# Nanobody mutations against a bacterial DUF3168 domain-containing protein

Target, a bacterial DUF3168 domain-containing protein: MVGYMTLADVKNALLGVLPGKVYHHFAATGAVAPYIVWAEDGQSGSLYGDGKMVKQVMEGTIDLFTKQEYDPLFSEIQHALNNAGIGFRLNSVQFEEDTQIFHHEWVWNIPMGV

Starting nanobody, numbered sequentially like the target: QVQLVESGGGLVQTGDSLRLSCAASGRTFSLKVMGWFRQAPGKERELVAAIDWREGVTYYADFAKGRFTISRDNAKNMLYLRMSSLKPEDTAVYYCAAATFYGDPSLLGLYAYWGQGTQVTVSS

The predicted pose of the binder on its target:
Amino acid sequence: MVGYMTLADVKNALLGVLPGKVYHHFAATGAVAPYIVWAEDGQSGSLYGDGKMVKQVMEGTIDLFTKQEYDPLFSEIQHALNNAGIGFRLNSVQFEEDTQIFHHEWVWNIPMGV
Amino acid sequence: QVQLVESGGGLVQTGDSLRLSCAASGRTFSLKVMGWFRQAPGKERELVAAIDWREGVTYYADFAKGRFTISRDNAKNMLYLRMSSLKPEDTAVYYCAAATFYGDPSLLGLYAYWGQGTQVTVSS
Repeated sequence: MVGYMTLADVKNALLGVLPGKVYHHFAATGAVAPYIVWAEDGQSGSLYGDGKMVKQVMEGTIDLFTKQEYDPLFSEIQHALNNAGIGFRLNSVQFEEDTQIFHHEWVWNIPMGV
Repeated sequence: QVQLVESGGGLVQTGDSLRLSCAASGRTFSLKVMGWFRQAPGKERELVAAIDWREGVTYYADFAKGRFTISRDNAKNMLYLRMSSLKPEDTAVYYCAAATFYGDPSLLGLYAYWGQGTQVTVSS
């Protein structure tokens, strides 16, 4: 039975993929790709059953920056989120011409207690 | 779709304080990060401070720590920079900037929206 999750669960899943290159809220100045930035966005989703709150959902984003277009980190992050039971969806994929950096963004969500 | 307008710049003396304001309008619900940048004559534009728009987590360039304070008022869509103990080397055009995703706050490419800038001049 899976219990409620915390922000540490999101951080740890990402650290398992790319140790030493995972940042909370802001990457270090001059961070060199590949690196990951994640953050909670403060929005809580509420799920109701029969007019009562059943579950709260914490939501946030994960931003992956890579030098390679088909970097295996993309799939590795998705596998790590799945294995940790973290809900997610791919939100956007962009290429930054000035820096030559590929940018993948997911929205993640985790169950929280009521 | 987001417009940013700075105000509050001007000519001040060494040691003075000054507060810059940035009014954001448009589709501001998508903003994740806002920041202040500055550009002195002959220098590259550089980060002063950034703030996580929703959570309020702050980041400061080394030269700004202890002297400058970034803050925001989400209800009014306002970003502020309070600058104290101003020095001639703080003379620059100060820009408000906004981003719709997280990353390295010092990278200009993070920010999709920019204001026109406001001049701050600090005399000896």

All structures and effects on binding here are computed predictions, presumably reasonable guesses, and none has been measured.

## Trial 1

What do Asp104Asn and Pro105Leu in the nanobody's CDR3 do?

Result: Predicted binding is reduced, and the starting design remains the incumbent, the best so far. Asp104 touches target Thr29 and hydrogen-bonds to the Gly30 backbone, while Pro105 rests on target Phe26. The variant has no reliable pose, but losing proline's rigidity may loosen CDR3 against this target loop.

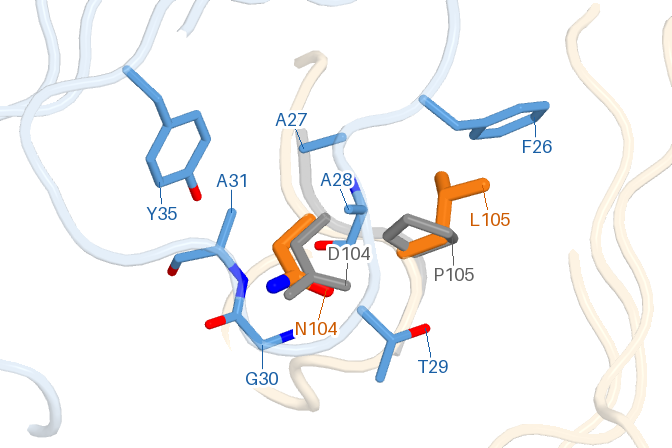
Asp104Asn and Pro105Leu, overlaid on the incumbent's pose near target Phe26, Thr29 and Gly30, with old side chains gray, new ones orange and target residues blue. Each close-up shows one of several predicted models, with close polar atoms joined by dashes; only those that persist from model to model count as bonds in the text.

## Trial 2

How does the design fare with Val33Phe in CDR1, Glu55Pro in CDR2 and Gly103Val in CDR3?

Result: The modelled interface deteriorates. In the incumbent, Val33 contacts target Phe26, while Glu55 and Gly103 hydrogen-bond to the target backbone at Gly42 and Ala27, respectively. Added bulk or restricted backbone angles could disturb these contacts, though the variant cannot be placed with confidence.

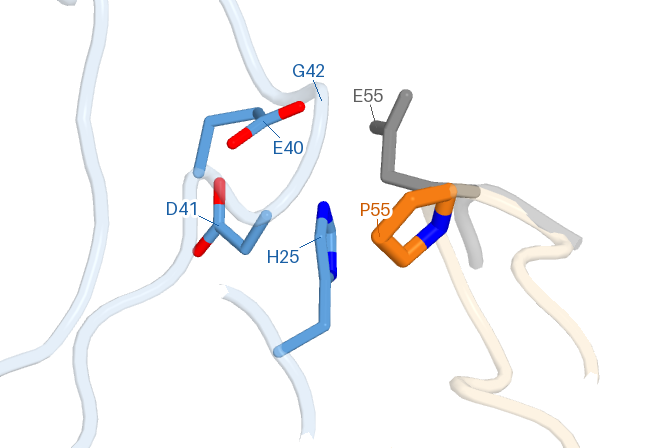
Glu55Pro, overlaid on the incumbent's pose near target His25, Glu40 and Gly42.

## Trial 3

What follows from Ala50Lys and Glu55Gln, both in CDR2?

Result: The pair is predicted to destabilize the complex. Glutamine would remove the like-charge pairing of Glu55 with target Glu40, but lysine puts a long, charged chain where little Ala50 meets target Phe26. That mismatch may dominate, although no dependable pose shows it.

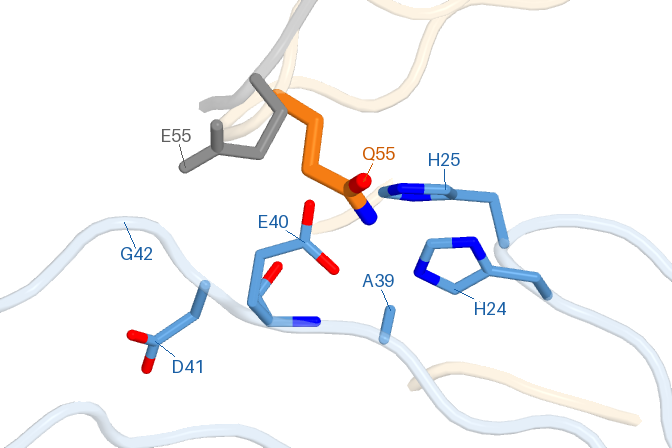
Glu55Gln, overlaid on the incumbent's pose beside target His25 and Glu40.

## Trial 4

What happens when CDR3 takes Phe101Ile and Tyr102Glu?

Result: Predicted binding is sharply reduced. The original rings lie on the target's strands, Phe101 against Phe65 and His103, and Tyr102 against Val37 and Ala39. The new arrangement is unresolved, but removing both rings and bringing a charge to a nonpolar patch probably costs important packing.

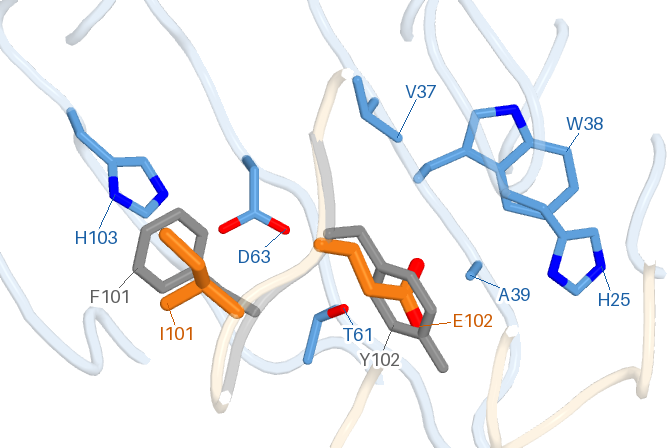
Phe101Ile and Tyr102Glu, overlaid on the incumbent's pose near target Val37, Ala39 and His103.

## Trial 5

How does Arg54Gly in CDR2 combine with Tyr102Phe and Asp104Ser in CDR3?

Result: The modelled interface deteriorates. Arg54 lies along target Asp41, Gly42 and Gln43 and hydrogen-bonds to the Asp41 backbone, and glycine has no side chain to offer there. The other mutations remove a hydroxyl near target Val37 and a charge near Thr29. Without a trustworthy pose, the cause stays open.

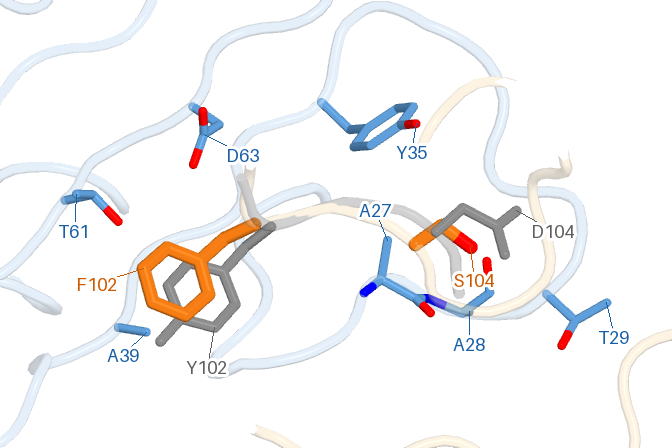
Tyr102Phe and Asp104Ser, overlaid on the incumbent's pose near target Thr29, Ala39 and Thr61.

## Trial 6

What is the effect of Glu55Asp in CDR2 with Gly109Gln in CDR3?

Result: Predicted binding is essentially unchanged, so the incumbent stays. The pose shifts. Asp55 loses glutamate's packing on target His25 and Glu40 and its bond to the Gly42 backbone, yet remains a negative charge near Glu40. Gly109 only grazed target Glu96, whereas Gln109 rests against Thr99, perhaps offsetting those losses.

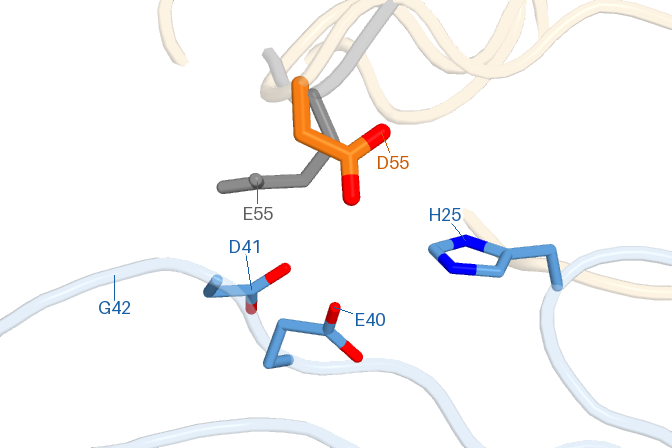
Glu55Asp beside target His25, Glu40 and Gly42.

## Trial 7

Where do Asp52Tyr and Glu55Gly in CDR2, plus Leu107Asn in CDR3, leave the design?

Result: Together they are predicted to destabilize the complex. Asp52 hydrogen-bonds to target His25, where tyrosine may be too large, and glycine gives up the side-chain packing of Glu55. Leu107 scarcely reaches target Tyr35. The variant's own contacts are too uncertain to interpret.

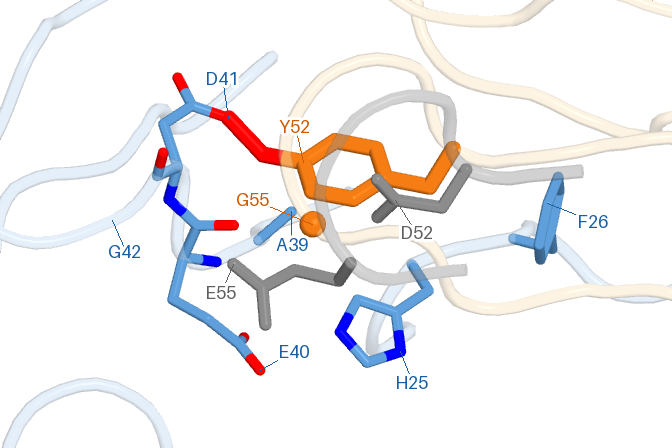
Asp52Tyr and Glu55Gly near target His25, Phe26 and Glu40.

## Trial 8

What comes of Ala50Gln and Tyr59Val in CDR2 alongside Ser106Tyr in CDR3?

Result: Predicted binding is reduced. Ala50 and Tyr59 both contact target Phe26, and Tyr59 also hydrogen-bonds to Thr29, which Ser106 merely brushes. No reliable pose emerges, but enlarging position 50 while shortening position 59 may spoil the fit around Phe26.

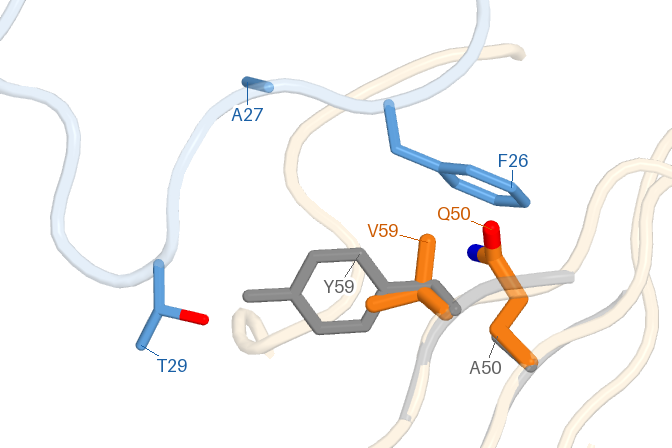
Ala50Gln and Tyr59Val, overlaid on the incumbent's pose near target Phe26 and Thr29.

## Trial 9

How does the complex respond to Glu55Trp and Tyr59Gln in CDR2 with Ser106Phe in CDR3?

Result: The modelled interface holds about level, and the incumbent is retained. Trp55 removes a negative charge, spreads over target His25, Glu40, Asp41 and Gly42, and bonds to the backbone of Glu40 instead of Gly42. Phe106 gains packing on target Thr29. Gln59 still touches Phe26 but loses the hydrogen bond to Thr29, so gains and losses may cancel.

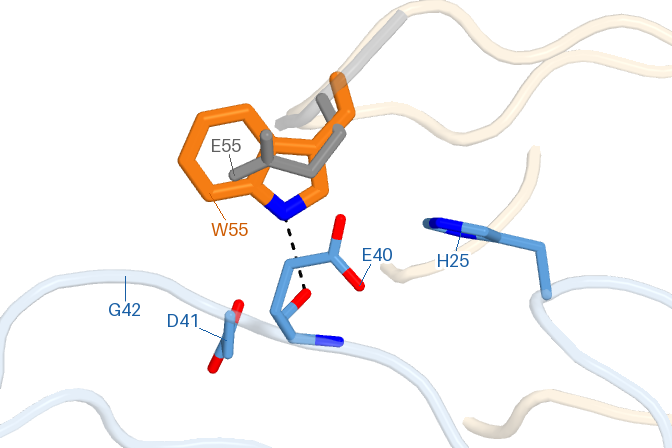
Glu55Trp with target His25, Glu40, Asp41 and Gly42.

## Trial 10

What do the CDR3 mutations Asp104Phe and Leu107Met bring?

Result: The modelled interface deteriorates. Phenylalanine's side chain cannot replace the hydrogen bond from Asp104 to the target's Gly30 backbone. Since Leu107 makes only marginal contact with target Tyr35, position 104 is the likelier cause, though the pose is uncertain and neither mutation is tested alone.

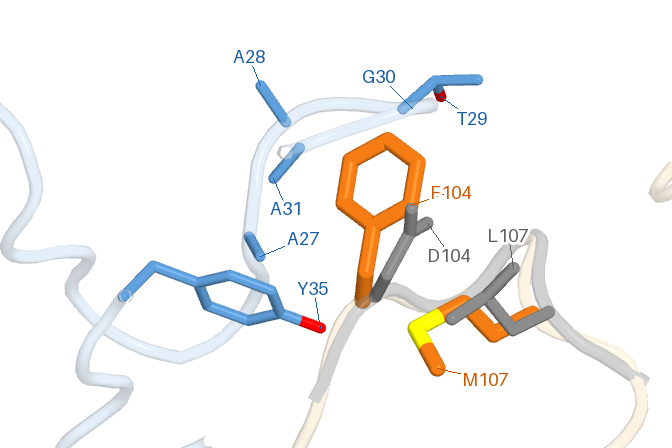
Asp104Phe and Leu107Met, overlaid on the incumbent's pose near target Thr29, Gly30 and Tyr35.

## Trial 11

What happens with Asp52Leu in CDR2 and Tyr102His in CDR3?

Result: Predicted binding is greatly improved, and this variant becomes the incumbent. Leu52 trades aspartate's hydrogen bond to target His25 for packing on both His25 and Phe26, whose rings suit a nonpolar neighbor. His102 keeps tyrosine's contacts with target Val37 and Ala39 and adds a hydrogen bond to Thr61. Either mutation could drive the gain.

Elsewhere, Arg54 forms a salt bridge with target Asp41. Glu55 leaves target His25 and now sits near the like charge of Asp41 too, while Val33 loses touch with target Phe26.

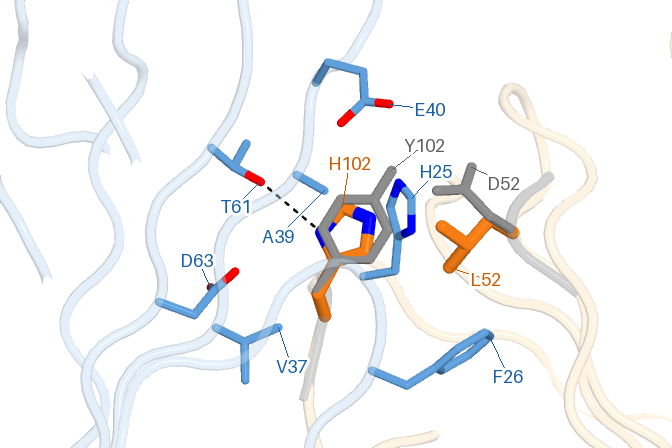
Asp52Leu and Tyr102His with target His25, Phe26, Val37, Ala39 and Thr61.

## Trial 12

How do Arg54Lys in CDR2 and Asp104Ser in CDR3 affect this incumbent?

Result: They are predicted to destabilize the complex severely. Lys54 still touches target Asp41 but loses arginine's salt bridge and backbone hydrogen bond. Ser104 bonds to the target's Ala28 backbone in place of aspartate's contacts with Thr29 and Gly30, and Val57 slips off target Phe26. In this setting, the losses apparently go uncompensated.

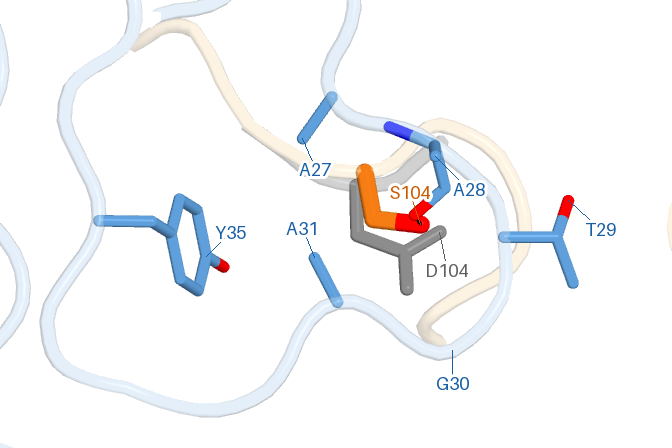
Asp104Ser beside target Ala28, Thr29 and Gly30.

## Trial 13

What results from Ile51Leu and Thr58Pro in CDR2 together with Phe101Met in CDR3?

Result: The modelled interface deteriorates badly. Ile51 and Thr58 hardly touch target Phe26, but proline could distort the nanobody's strand. Flexible methionine may also replace Phe101 poorly against target Phe65 and His103. With no credible pose, these possibilities cannot be separated.

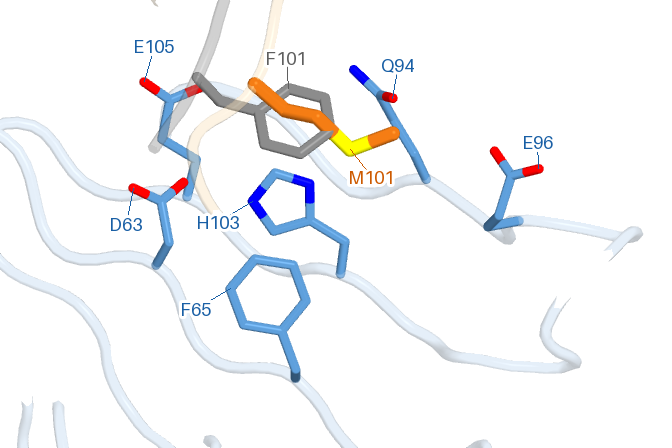
Phe101Met near target Phe65 and His103.

## Trial 14

How does CDR3 fare with Phe101Ser, Gly103Gln and Asp104Asn?

Result: Predicted binding is greatly reduced, and the variant's placement is unreliable. Serine is probably too small to cover target Phe65 and His103 as Phe101 does. The other mutations alter both residues that hydrogen-bond to the target's loop backbone, at Ala27 and Gly30, so two contact areas may suffer at once.

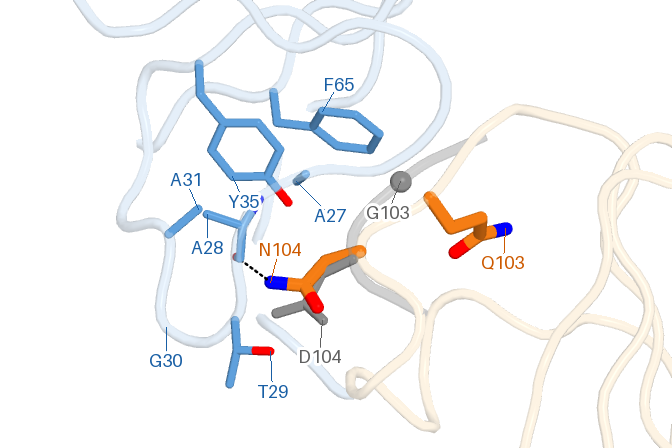
Gly103Gln and Asp104Asn near target Ala27, Gly30 and Tyr35.

## Trial 15

What is the outcome of Arg54Lys and Glu55Met in CDR2 with Ser106Thr in CDR3?

Result: The modelled interface improves substantially, making this the new incumbent. Glu55 faced the like charges of target Glu40 and Asp41, whereas neutral Met55 lies against both and reaches Gly42. Thr106 turns serine's glancing contact into packing on target Thr29.

Lys54 again touches target Asp41 without arginine's salt bridge or backbone bond, and Ala50 leaves target Phe26. Relieving the repulsion plausibly outweighs these losses, although no variant isolates that effect.

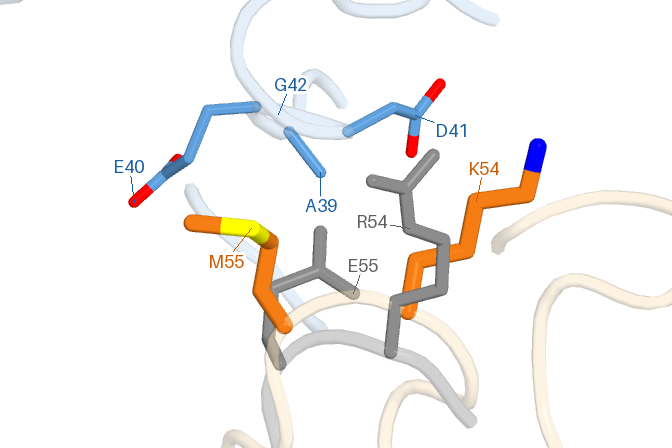
Arg54Lys and Glu55Met with target Glu40, Asp41 and Gly42.

## Trial 16

What do Lys54Tyr in CDR2 and Phe101Trp in CDR3 do?

Result: Predicted binding is reduced. Tyr54 keeps contact with target Asp41 but offers no complementary charge. Trp101 retains target His103 while losing Phe65, which suggests that the larger ring system fits this patch less well than phenylalanine.

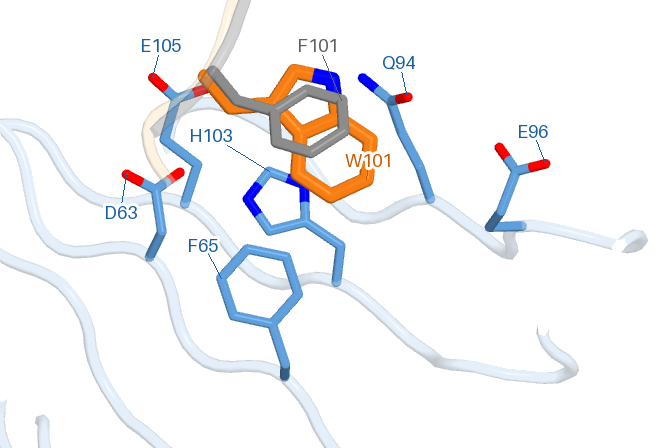
Phe101Trp near target Phe65 and His103.

## Trial 17

How does Tyr59Trp in CDR2 pair with Asp104Phe in CDR3?

Result: The combination is predicted to destabilize the complex strongly. Trp59 stays on target Phe26 but loses the hydrogen bond to Thr29. Phe104 lies across target Ala27, Ala28 and Thr29 without aspartate's bond to the Gly30 backbone. Ala50 regains target Phe26, while Thr106 loses its packing on Thr29. Extra nonpolar contact seems a poor substitute for hydrogen bonds along this loop.

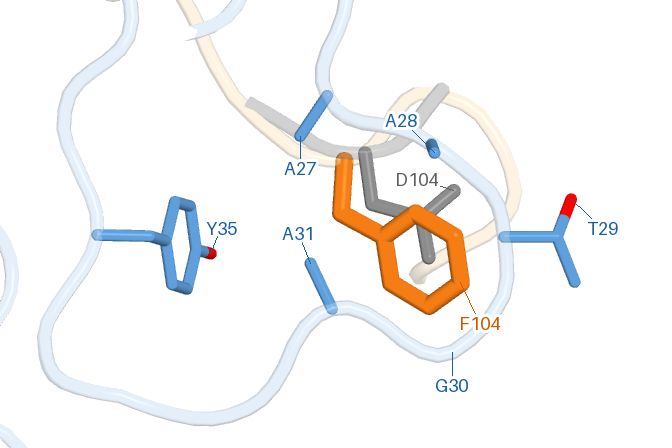
Asp104Phe beside target Ala27, Ala28, Thr29 and Gly30.

## Trial 18

What follows when CDR3 takes Gly103Asp and Asp104Ser?

Result: Predicted binding is improved, and both mutations pass into the incumbent. Asp103 preserves glycine's backbone-to-backbone hydrogen bond with target Ala27, while its side chain bonds to Tyr35 and packs against Tyr35 and Phe65. Ser104 gives up target Thr29 and Gly30 to touch Ala27 and bond to its backbone. Thr106 switches from packing on target Thr29 to hydrogen-bonding with it, as Tyr59 loses its own bond there.

Asp104Ser was part of the setbacks in trials 5 and 12, so it may depend on its neighbors. Here the pair effectively moves the negative charge back one position, where target Tyr35 offers a hydrogen-bond partner.

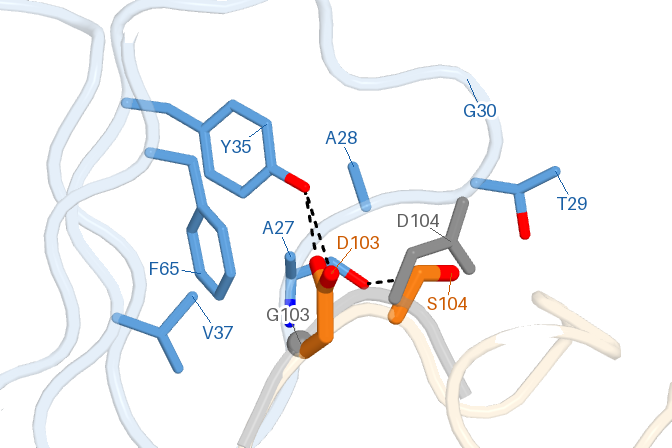
Gly103Asp and Asp104Ser with target Ala27, Tyr35 and Phe65.

## Trial 19

What is the effect of Thr58Trp in CDR2 with Pro105Ser in CDR3?

Result: The modelled interface deteriorates sharply, and the incumbent stands. Thr58 only skims target Phe26, whereas Pro105 sits against it. The variant has no dependable pose. Tryptophan may crowd its surroundings, and serine removes a rigid, nonpolar ring, echoing the loss of proline in trial 1.

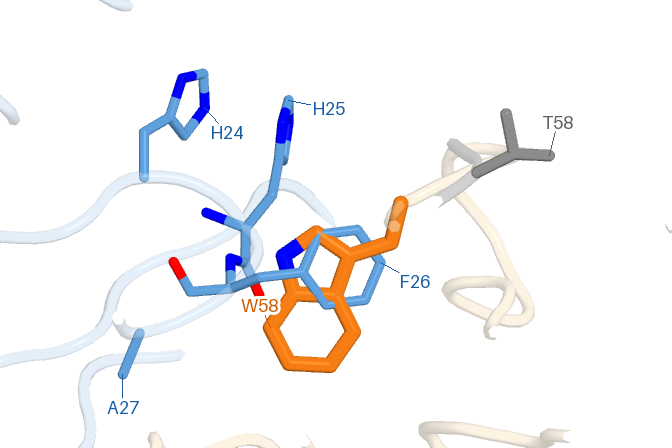
Thr58Trp, overlaid on the incumbent's pose near target His25 and Phe26.

## The final design and what the target wants

The best design comes from trial 18 and carries Asp52Leu, Arg54Lys, Glu55Met, Tyr102His, Gly103Asp, Asp104Ser and Ser106Thr. Its interface is modelled confidently, and its predicted binding is greatly improved over the start.

Final nanobody: QVQLVESGGGLVQTGDSLRLSCAASGRTFSLKVMGWFRQAPGKERELVAAILWKMGVTYYADFAKGRFTISRDNAKNMLYLRMSSLKPEDTAVYYCAAATFHDSPTLLGLYAYWGQGTQVTVSS

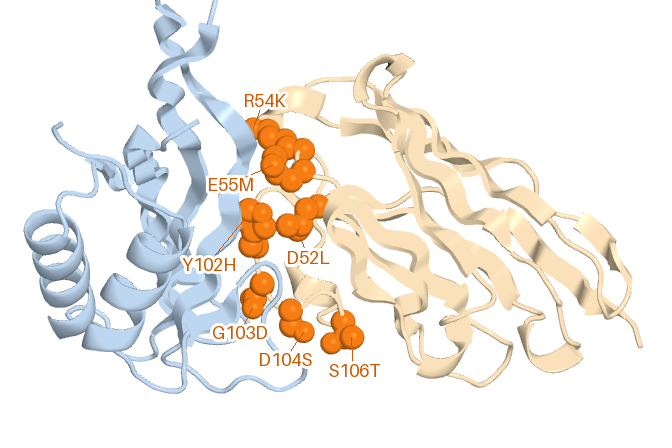
The final complex, with the target pale blue, the nanobody pale orange and side chains that differ from the start as orange spheres.

Around the target's His25 and Phe26, the predictions favor nonpolar packing, supplied by the nanobody's Leu52, Val57, Tyr59 and Pro105. Further along that loop they favor compact polar residues, with Asp103 and Ser104 bonding to the target's Ala27 backbone and Thr106 to Thr29.

On the target's strands, the favored partners are phenylalanine at nanobody position 101 for Phe65 and His103, and a polar ring, His102, that covers Val37 and Ala39 while bonding to Thr61. The nanobody's Asp103 also engages target Tyr35. At the acidic Glu40 and Asp41, the predictions favor neutral Met55 from the nanobody, with positive Lys54 nearby and Lys32 forming a salt bridge to Asp41.

They argue against a negative charge at nanobody position 55, enlarging Ala50, putting phenylalanine at 104, and replacing Phe101 or Pro105. Because every trial combines mutations, these preferences are inferences, and a residue's value can depend on the company it keeps.